# Mutating a nanobody against Mth938 domain-containing protein

The starting design was a nanobody (VHH) of 120 residues that sat with all three of its CDR loops against the target, Mth938 domain-containing protein.

Target sequence: MASPKIKAVSWGRMEIPDVGDGKDFKLWPGGGREWDWSETGTQHRPGIQIADVEELVVNGATAIVLSRGFQNKLRVEPAVLEYLADKNVSIYIAETREAVTIYSKLAETTPVGGLFHSTC

Starting design: QGQLVESGGGLVQPGGSLRLSCADAGSTFHNFPTGWYRQAPGKERELVARILPPDMIYYADFVKGRFTISRDNAKSTLYLQMNSLKPEDTAMYYCAKDYGGPGDDEYAYWGQGTRVTVSA

Predicted complex (target, then binder):
């Protein structure tokens, strides 16, 4: 199943034809949805939690891109790194524009997922 | 978790060769973003080469084809083959799991380094 294509990214907005337009997204092979931080209680600090990435793993991602926002304010909890390593999932962390580039390249050959944050 | 252990450094004449190795001695060493960095006295640490899974490889401009990064996933070992060594290559060489890429030390896990000295 193909990972959704990201058509555009700018401050506060991502355009993902197969999923929708919005500020924050979870994407996985064959699908995606808007990412609502209140579902898990995620905040910029301490950052992305295991609960935020579990859905991507369950839906078949073997590589996961975690965007930190355009200003790198969104952190990633250390436990996420160990969780994904234990699942043999490749991990990429980057500022959001670079994260979109990495994701798009990986999507050509790999069941890639991602968490994308298009503000700070 | 896991400890990166570099080896293969030493003293060599200009024009010589060395092969650096990096093993993850305490945990599994899988398809993560990994790389070699170096730090000469009085200078900042700089990227030498990186592998992003599955097969994206990047070299710093100063490498100019002299070095080759490679990875043996079965042995959880990262290599740097260094040929045509010059005195300016003298530095401590570090391997890293650099999840956040160059310049993002917060999401980088470093080894202790191995010293390379190139002198007549």
């Amino acid at each position: 199943m193909a990972s959704p294509k990201i058509k555009a990214v700018s401050w506060g907005r991502m355009e993902i034809p197969d999923v929708g337009d919005g500020k924050d997204f979870k994407l996985w092979p064959g699908g995606g949805r808007e990412w609502d931080w209140s579902e898990t209680g995620t905040q910029h600090r301490p950052g992305i939690q295991i609960a935020d990435v579990e859905e991507l793993v369950v839906n078949g991602a073997t590589a996961i891109v975690l965007s930190r926002g355009f200003q790198n304010k969104l952190r990633v909890e250390p436990a996420v790194l160990e969780y994904l390593a234990d699942k043999n999932v490749s991990i990429y962390i980057a500022e959001t524009r670079e994260a979109v580039t990495i994701y798009s390249k990986l999507a050509e050959t790999t069941p890639v997922g991602g968490l994308f944050h298009s503000t700070c | 978790q896991g400890q990166l252990v570099e080896s293969g450094g030493g003293l060599v004449q200009p024009g010589g060769s060395l092969r650096l190795s990096c093993a993850d001695a305490g945990s599994t060493f899988h398809n993560f973003p990994t790389g070699w960095y170096r730090q000469a006295p009085g200078k900042e640490r700089e990227l030498v080469a990186r592998i992003l899974p599955p097969d994206m490889i990047y070299y710093a401009d100063f490498v100019k084809g002299r070095f080759t990064i490679s990875r043996d996933n079965a042995k959880s070992t990262l290599y740097l083959q260094m040929n045509s060594l010059k005195p300016e290559d003298t530095a401590m060489y570090y391997c890293a799991k650099d999840y956040g890429g160059p310049g993002d030390d917060e999401y980088a896990y470093w080894g202790q380094g191995t010293r390379v000295t190139v002198s007549a």

Residues are numbered sequentially along each chain, not by an antibody scheme. All structures and changes in binding described here were computed, and none was measured.

The binder lay across a target strand running from S90 to I93. In CDR1, H30 hydrogen-bonded to target N88, F32 touched target A85 and I91, and P33 rested on target I91 and Y92. In CDR2, L52 and P53 met target Y92, while M56 reached target K105 on a helix. In CDR3, Y99 and Y107 both lay against target I93, D104 formed a salt bridge with target R68, and E106 paired with target R68 and R75.

Each design below was compared with its parent, the best design up to that point.

## 1. Y107D

Y107D, in CDR3, was predicted to bind worse and was discarded. The tyrosine had packed against target R68, V76 and I93 and hydrogen-bonded to the V76 backbone. The mutant could not be placed reliably. Although aspartate can pair with arginine, it probably lacked the reach and surface to replace the ring.

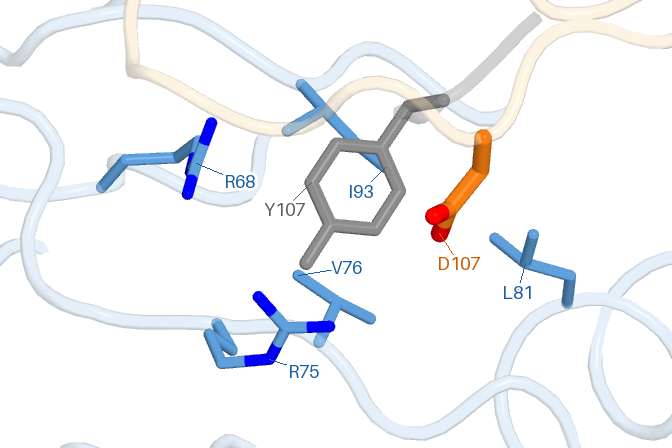
Y107D laid onto the parent's pose, with the old side chain in gray, the new one in orange and target R68, R75, V76, L81 and I93 in blue. The close-ups each come from a single predicted structure, whose polar contacts are dashed; the description keeps to bonds found in a majority of the models.

## 2. P33M

Predicted affinity decreased with P33M in CDR1, so proline stayed. Its compact ring had rested on target I91 and Y92. No dependable pose emerged for methionine, whose long, flexible side chain may have fitted poorly so close to the strand.

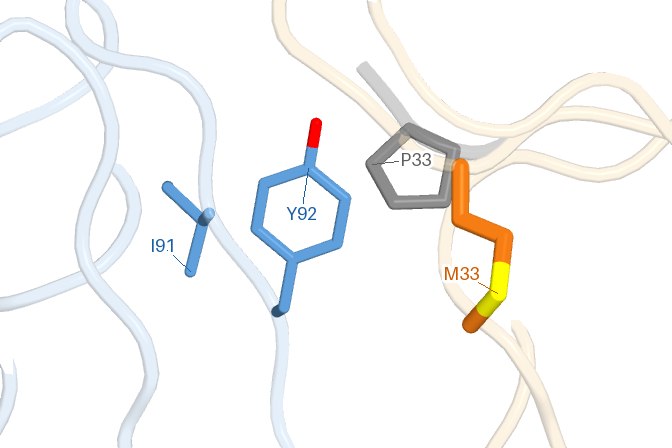
P33M superimposed on the parent's pose, beside target I91 and Y92.

## 3. N31R

N31R, in CDR1, gave a better predicted binder and became the parent. Asparagine had only grazed target S90, whereas arginine lay against target N88 and hydrogen-bonded to it. The longer side chain probably helped by bringing hydrogen-bond donors within reach of this polar loop residue.

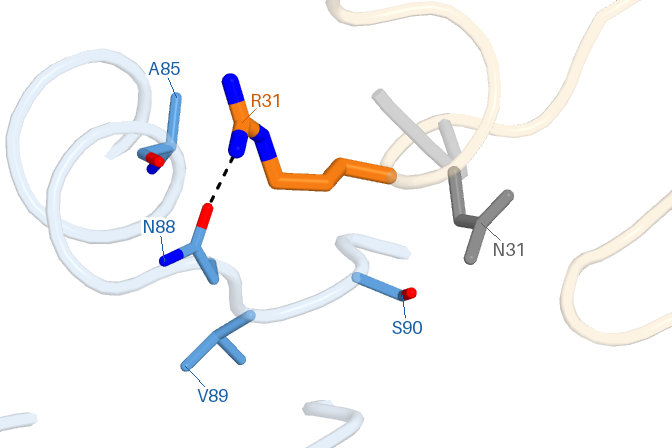
N31R with target A85, N88, V89 and S90.

## 4. Y58N

With Y58N in CDR2, predicted affinity decreased sharply, and the parent was kept. In that parent, the tyrosine hydrogen-bonded to target K105. Asparagine can also accept a hydrogen bond but may have been too short to do so here, although the mutant's position was uncertain.

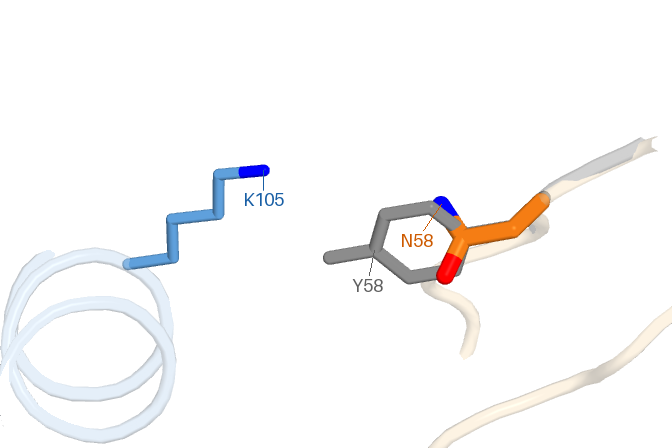
Y58N laid onto the parent's pose, near target K105.

## 5. L52I

The CDR2 mutation L52I was predicted to bind far worse and was not adopted. Leucine had touched both Y92 on the target strand and I102 on the helix. Isoleucine is similarly hydrophobic but branches closer to the backbone, which suggests a poor fit among its neighbors. There was no reliable pose to confirm that.

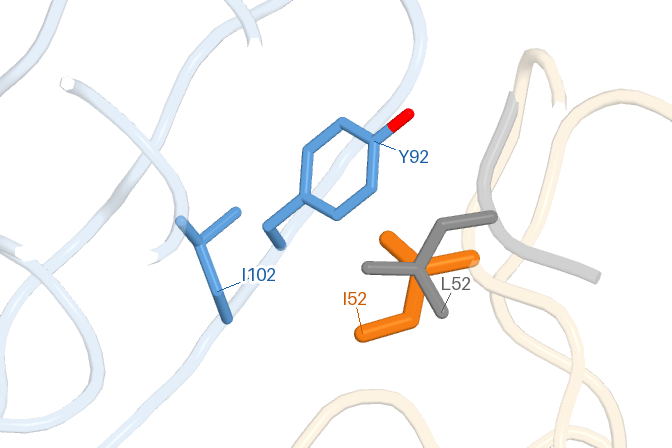
L52I with target Y92 and I102.

## 6. G101A

G101A, in CDR3, made a much poorer predicted binder and was dropped. Glycine had made only marginal contact with target I93, and the mutant's placement was unresolved, so contacts did not explain the result. The loop may have needed a backbone conformation more accessible to glycine.

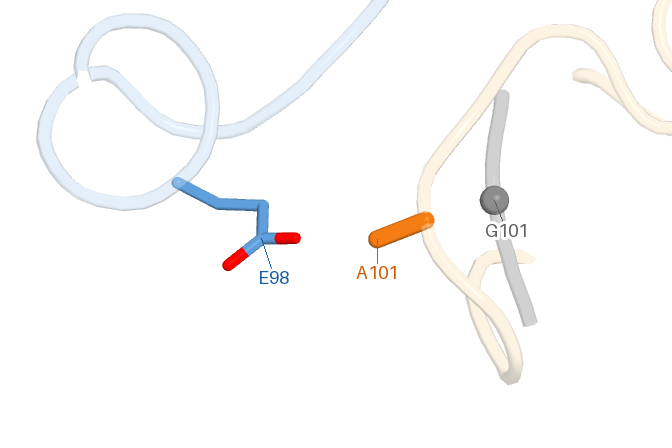
G101A with target E98.

## 7. F32M

Predicted affinity fell steeply with F32M in CDR1, and phenylalanine was retained. Its ring had covered the nonpolar side chains of target A85 and I91. The mutant gave no trustworthy pose, but the result suggests that a flexible hydrophobic chain could not replace a broad, rigid ring.

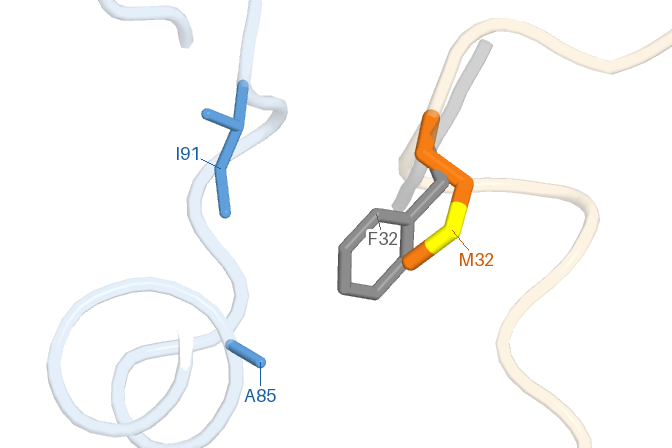
F32M beside target A85 and I91.

## 8. R31H

R31H was predicted to bind worse, leaving arginine in place. The mutation removed the side chain that had packed and hydrogen-bonded at target N88, and the new contacts were uncertain. Histidine, like the original asparagine, is shorter than arginine and usually neutral, so either reach or charge may have mattered.

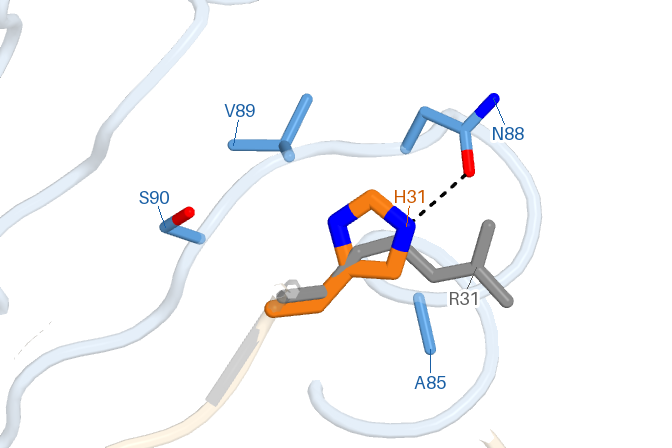
R31H with target A85, N88, V89 and S90.

## 9. Y99V

The design carrying Y99V in CDR3 was a far poorer predicted binder and was set aside. Tyrosine had leaned on target L81 while its backbone hydrogen-bonded to that of target I93. The mutant could not be positioned with confidence. Valine has the same backbone groups, but the larger side chain may have been needed to hold them against the strand.

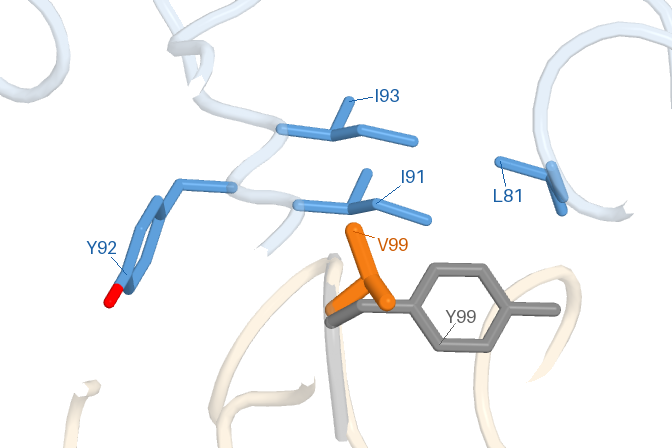
Y99V overlaid on the parent's pose, with target L81, I91, Y92 and I93.

## 10. L52W

L52W decreased predicted affinity, and the parent stood. Leucine had fitted against target Y92 and I102, where the much larger tryptophan may have been crowded, though its placement was unclear. Together with design 5, this suggested that hydrophobicity alone was not enough at this position.

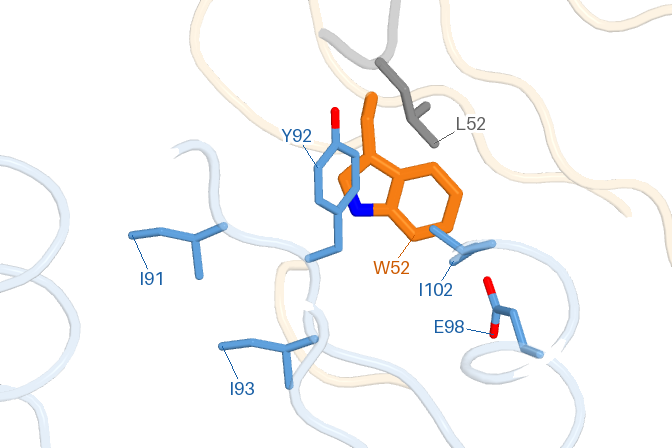
L52W among target I91, Y92, I93, E98 and I102.

## 11. E106W

A large decrease in predicted affinity followed E106W in CDR3, so glutamate was kept. It had formed a salt bridge with target R75, which neutral tryptophan cannot do. Without a dependable mutant pose, the cost of losing the charge could not be separated from that of adding bulk.

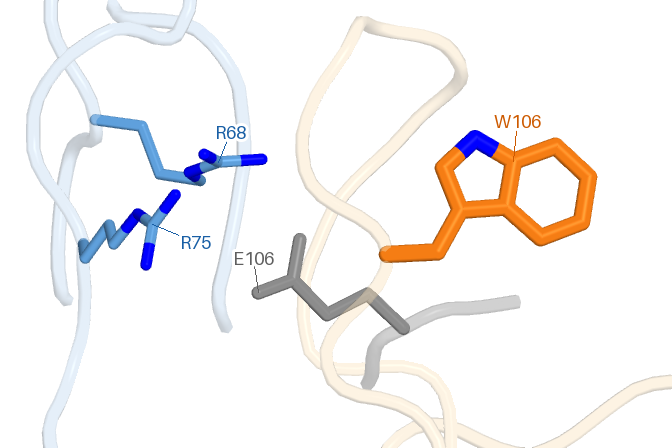
E106W with target R68 and R75.

## 12. Y58R

Y58R was predicted to bind much worse and was rejected. It replaced a hydrogen-bond partner of target K105 with a side chain of the same charge as the lysine. Repulsion is plausible, although the mutant's pose was unsettled and neutral asparagine had also been costly here.

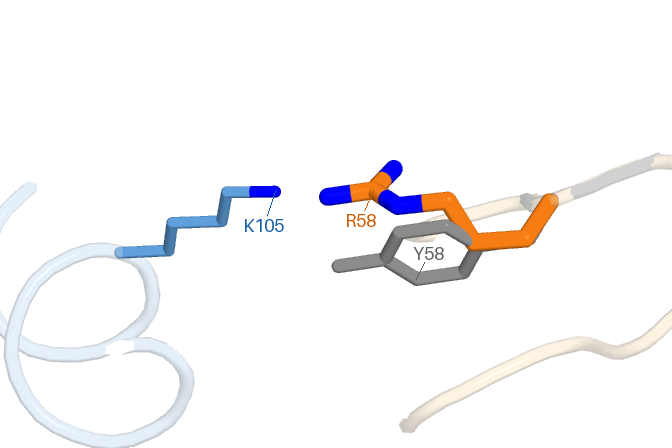
Y58R laid onto the parent's pose, near target K105.

## 13. P53K

With P53K in CDR2, predicted affinity decreased, and the parent remained. Proline had touched target S90 and Y92, and its backbone had hydrogen-bonded to Y92. The lysine's position was uncertain, but its charge may have been ill suited to the largely nonpolar surface around that tyrosine.

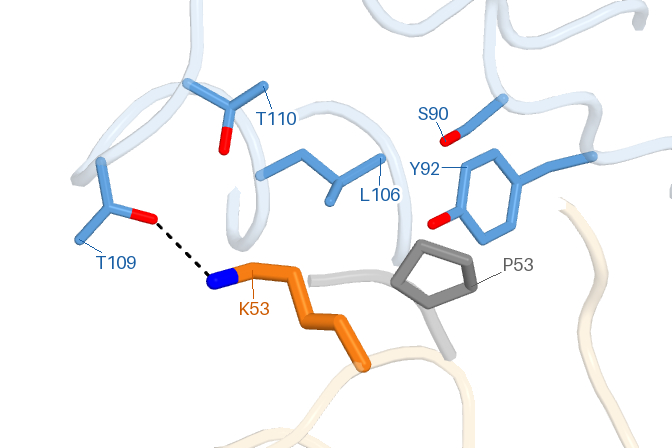
P53K with target S90, Y92, L106, T109 and T110.

## 14. Y58F

Y58F gave a poorer predicted binder, and tyrosine again stayed. Phenylalanine keeps the ring but lacks the hydroxyl that can hydrogen-bond to target K105. No firm pose was obtained, but the penalty was smaller than with asparagine or arginine, suggesting that both ring and hydroxyl contributed.

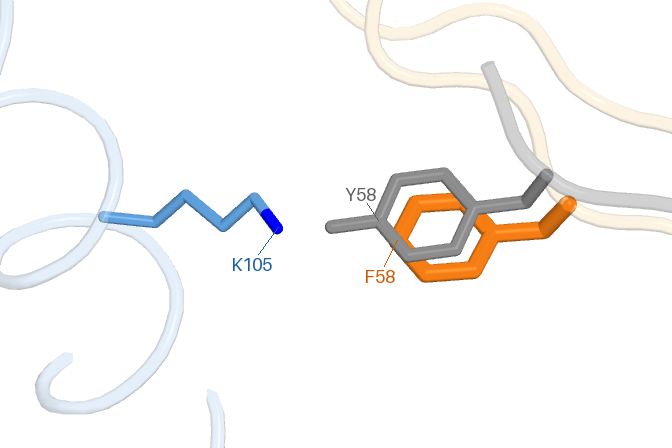
Y58F with target K105.

## 15. Y107S

Predicted affinity decreased greatly with Y107S, which was not carried forward. The mutant's contacts could not be established. Serine retains a hydroxyl, but it was probably too short to reach the backbone of target V76 or to cover target R68 and I93. Neither small polar residue tried here had made up for the tyrosine.

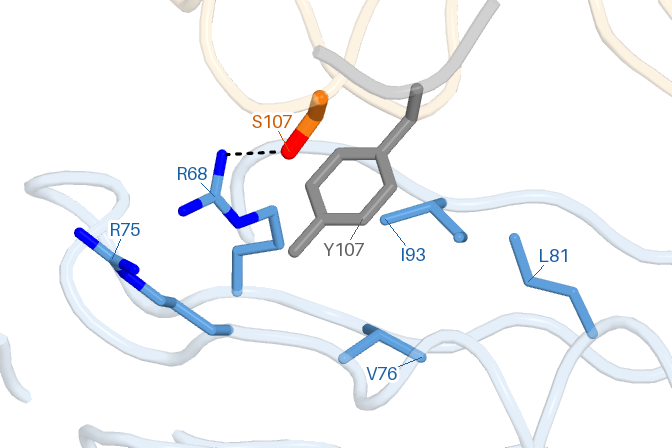
Y107S with target R68, R75, V76, L81 and I93.

## 16. P53L

P53L was predicted to bind better and joined N31R in the parent. Proline had contacted target S90 and Y92. Leucine gave up S90 and the backbone hydrogen bond to Y92, but still packed against Y92 and extended to K105 and L106 on the target helix. Binder D55 also gained a salt bridge with target K105. These gains apparently outweighed the contacts that binder F32, L52 and M56 lost with target A85, Y92 and L106, respectively. The contrast with lysine suggests that extra reach helped when it was nonpolar.

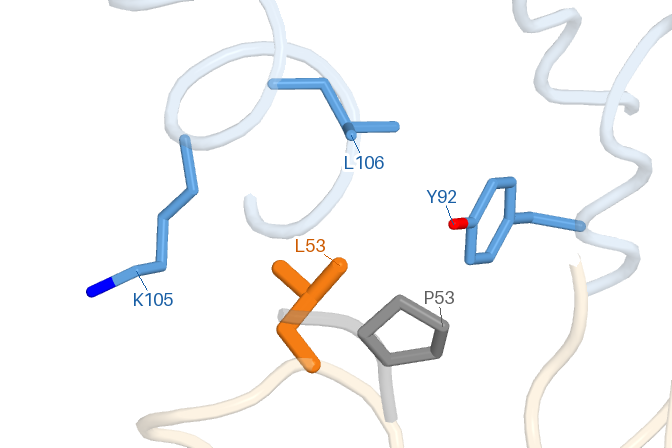
P53L with target Y92, K105 and L106, the old binder laid onto the new pose.

## 17. G100D

G100D, in CDR3, was a poorer predicted binder and was discarded. Glycine had only brushed target I93, whereas aspartate packed against it and formed a salt bridge with target R68. In CDR1, however, F32 lost contact with target I91, and the backbone hydrogen bond of R31 moved from target S90 to I91. That shift may have cost more than the new salt bridge supplied.

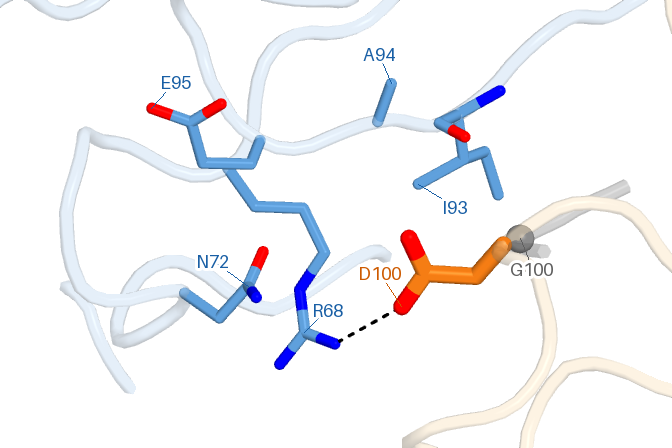
G100D with target R68, N72, I93, A94 and E95.

## 18. G101L

G101L decreased predicted affinity, so glycine was kept. Leucine reached target N72, where glycine had merely grazed target I93, and binder M56 gained a contact with target T101. CDR1 changed as in design 17, including the loss of F32 packing against target I91. With alanine also unfavorable, the loop probably accommodated a side chain poorly here.

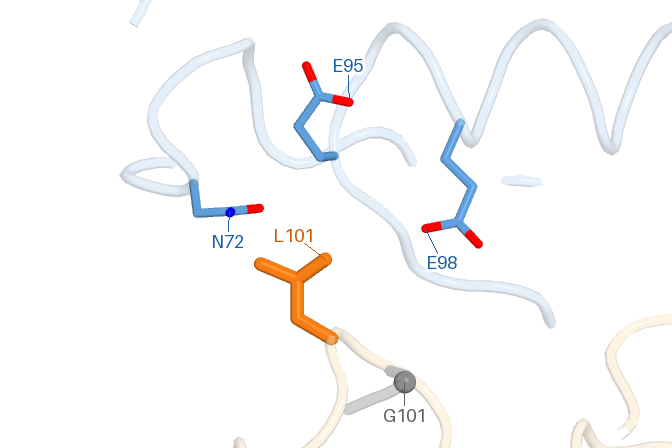
G101L with target N72, E95 and E98.

## 19. L52I

L52I, now made in the parent carrying P53L, increased predicted affinity and was adopted. In this parent, L52 touched only target I102, while isoleucine touched both I102 and Y92. Binder D55 also gained packing against target K105, and M56 against target T101 and I102. The same mutation had been predicted to bind far worse in design 5, and the two parents differed only at position 53. Replacing the rigid proline had probably repositioned CDR2 enough to suit the β-branched side chain.

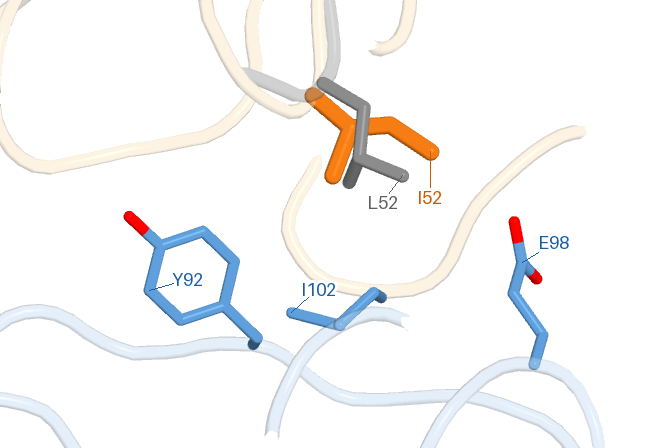
L52I with target Y92, E98 and I102.

## The final design and what the target favors

The best design was design 19, carrying N31R/L52I/L53 in place of the original residues, that is, N31R/L52I/P53L. It was predicted to bind far better than the start, and its interface was modelled with confidence.

Final design: QGQLVESGGGLVQPGGSLRLSCADAGSTFHRFPTGWYRQAPGKERELVARIILPDMIYYADFVKGRFTISRDNAKSTLYLQMNSLKPEDTAMYYCAKDYGGPGDDEYAYWGQGTRVTVSA

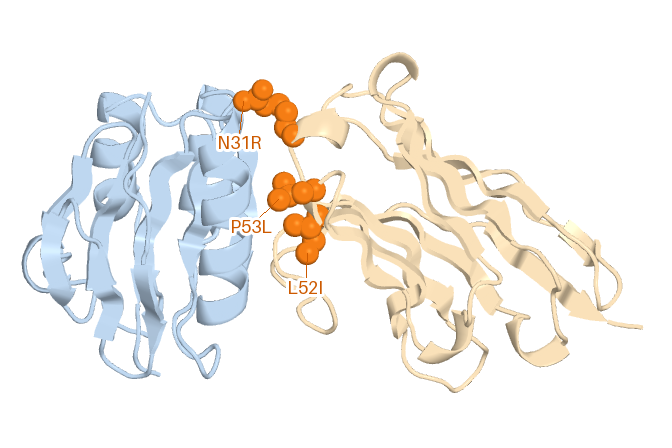
The whole final complex, with the target in pale blue, the binder in pale orange and the N31R/L52I/P53L side chains as orange spheres.

The predictions favor a binder that covers target I91, Y92 and I93 with rings: phenylalanine at binder position 32, proline at 33, and tyrosines at 99 and 107. In CDR2 they favor medium-sized hydrophobic side chains spanning target Y92 and the neighboring helix, with isoleucine at 52 preferred only alongside leucine at 53. Around this core, they favor polar partners: arginine at 31 for target N88, tyrosine at 58 near target K105, and glutamate at 106 for target R75. Binder D55, M56 and D104 also made contacts but were never varied.

The predictions argue against shrinking the aromatic residues, replacing glycine at binder positions 100 and 101, placing positive charge at 53 or 58, and introducing tryptophan at 52 or 106.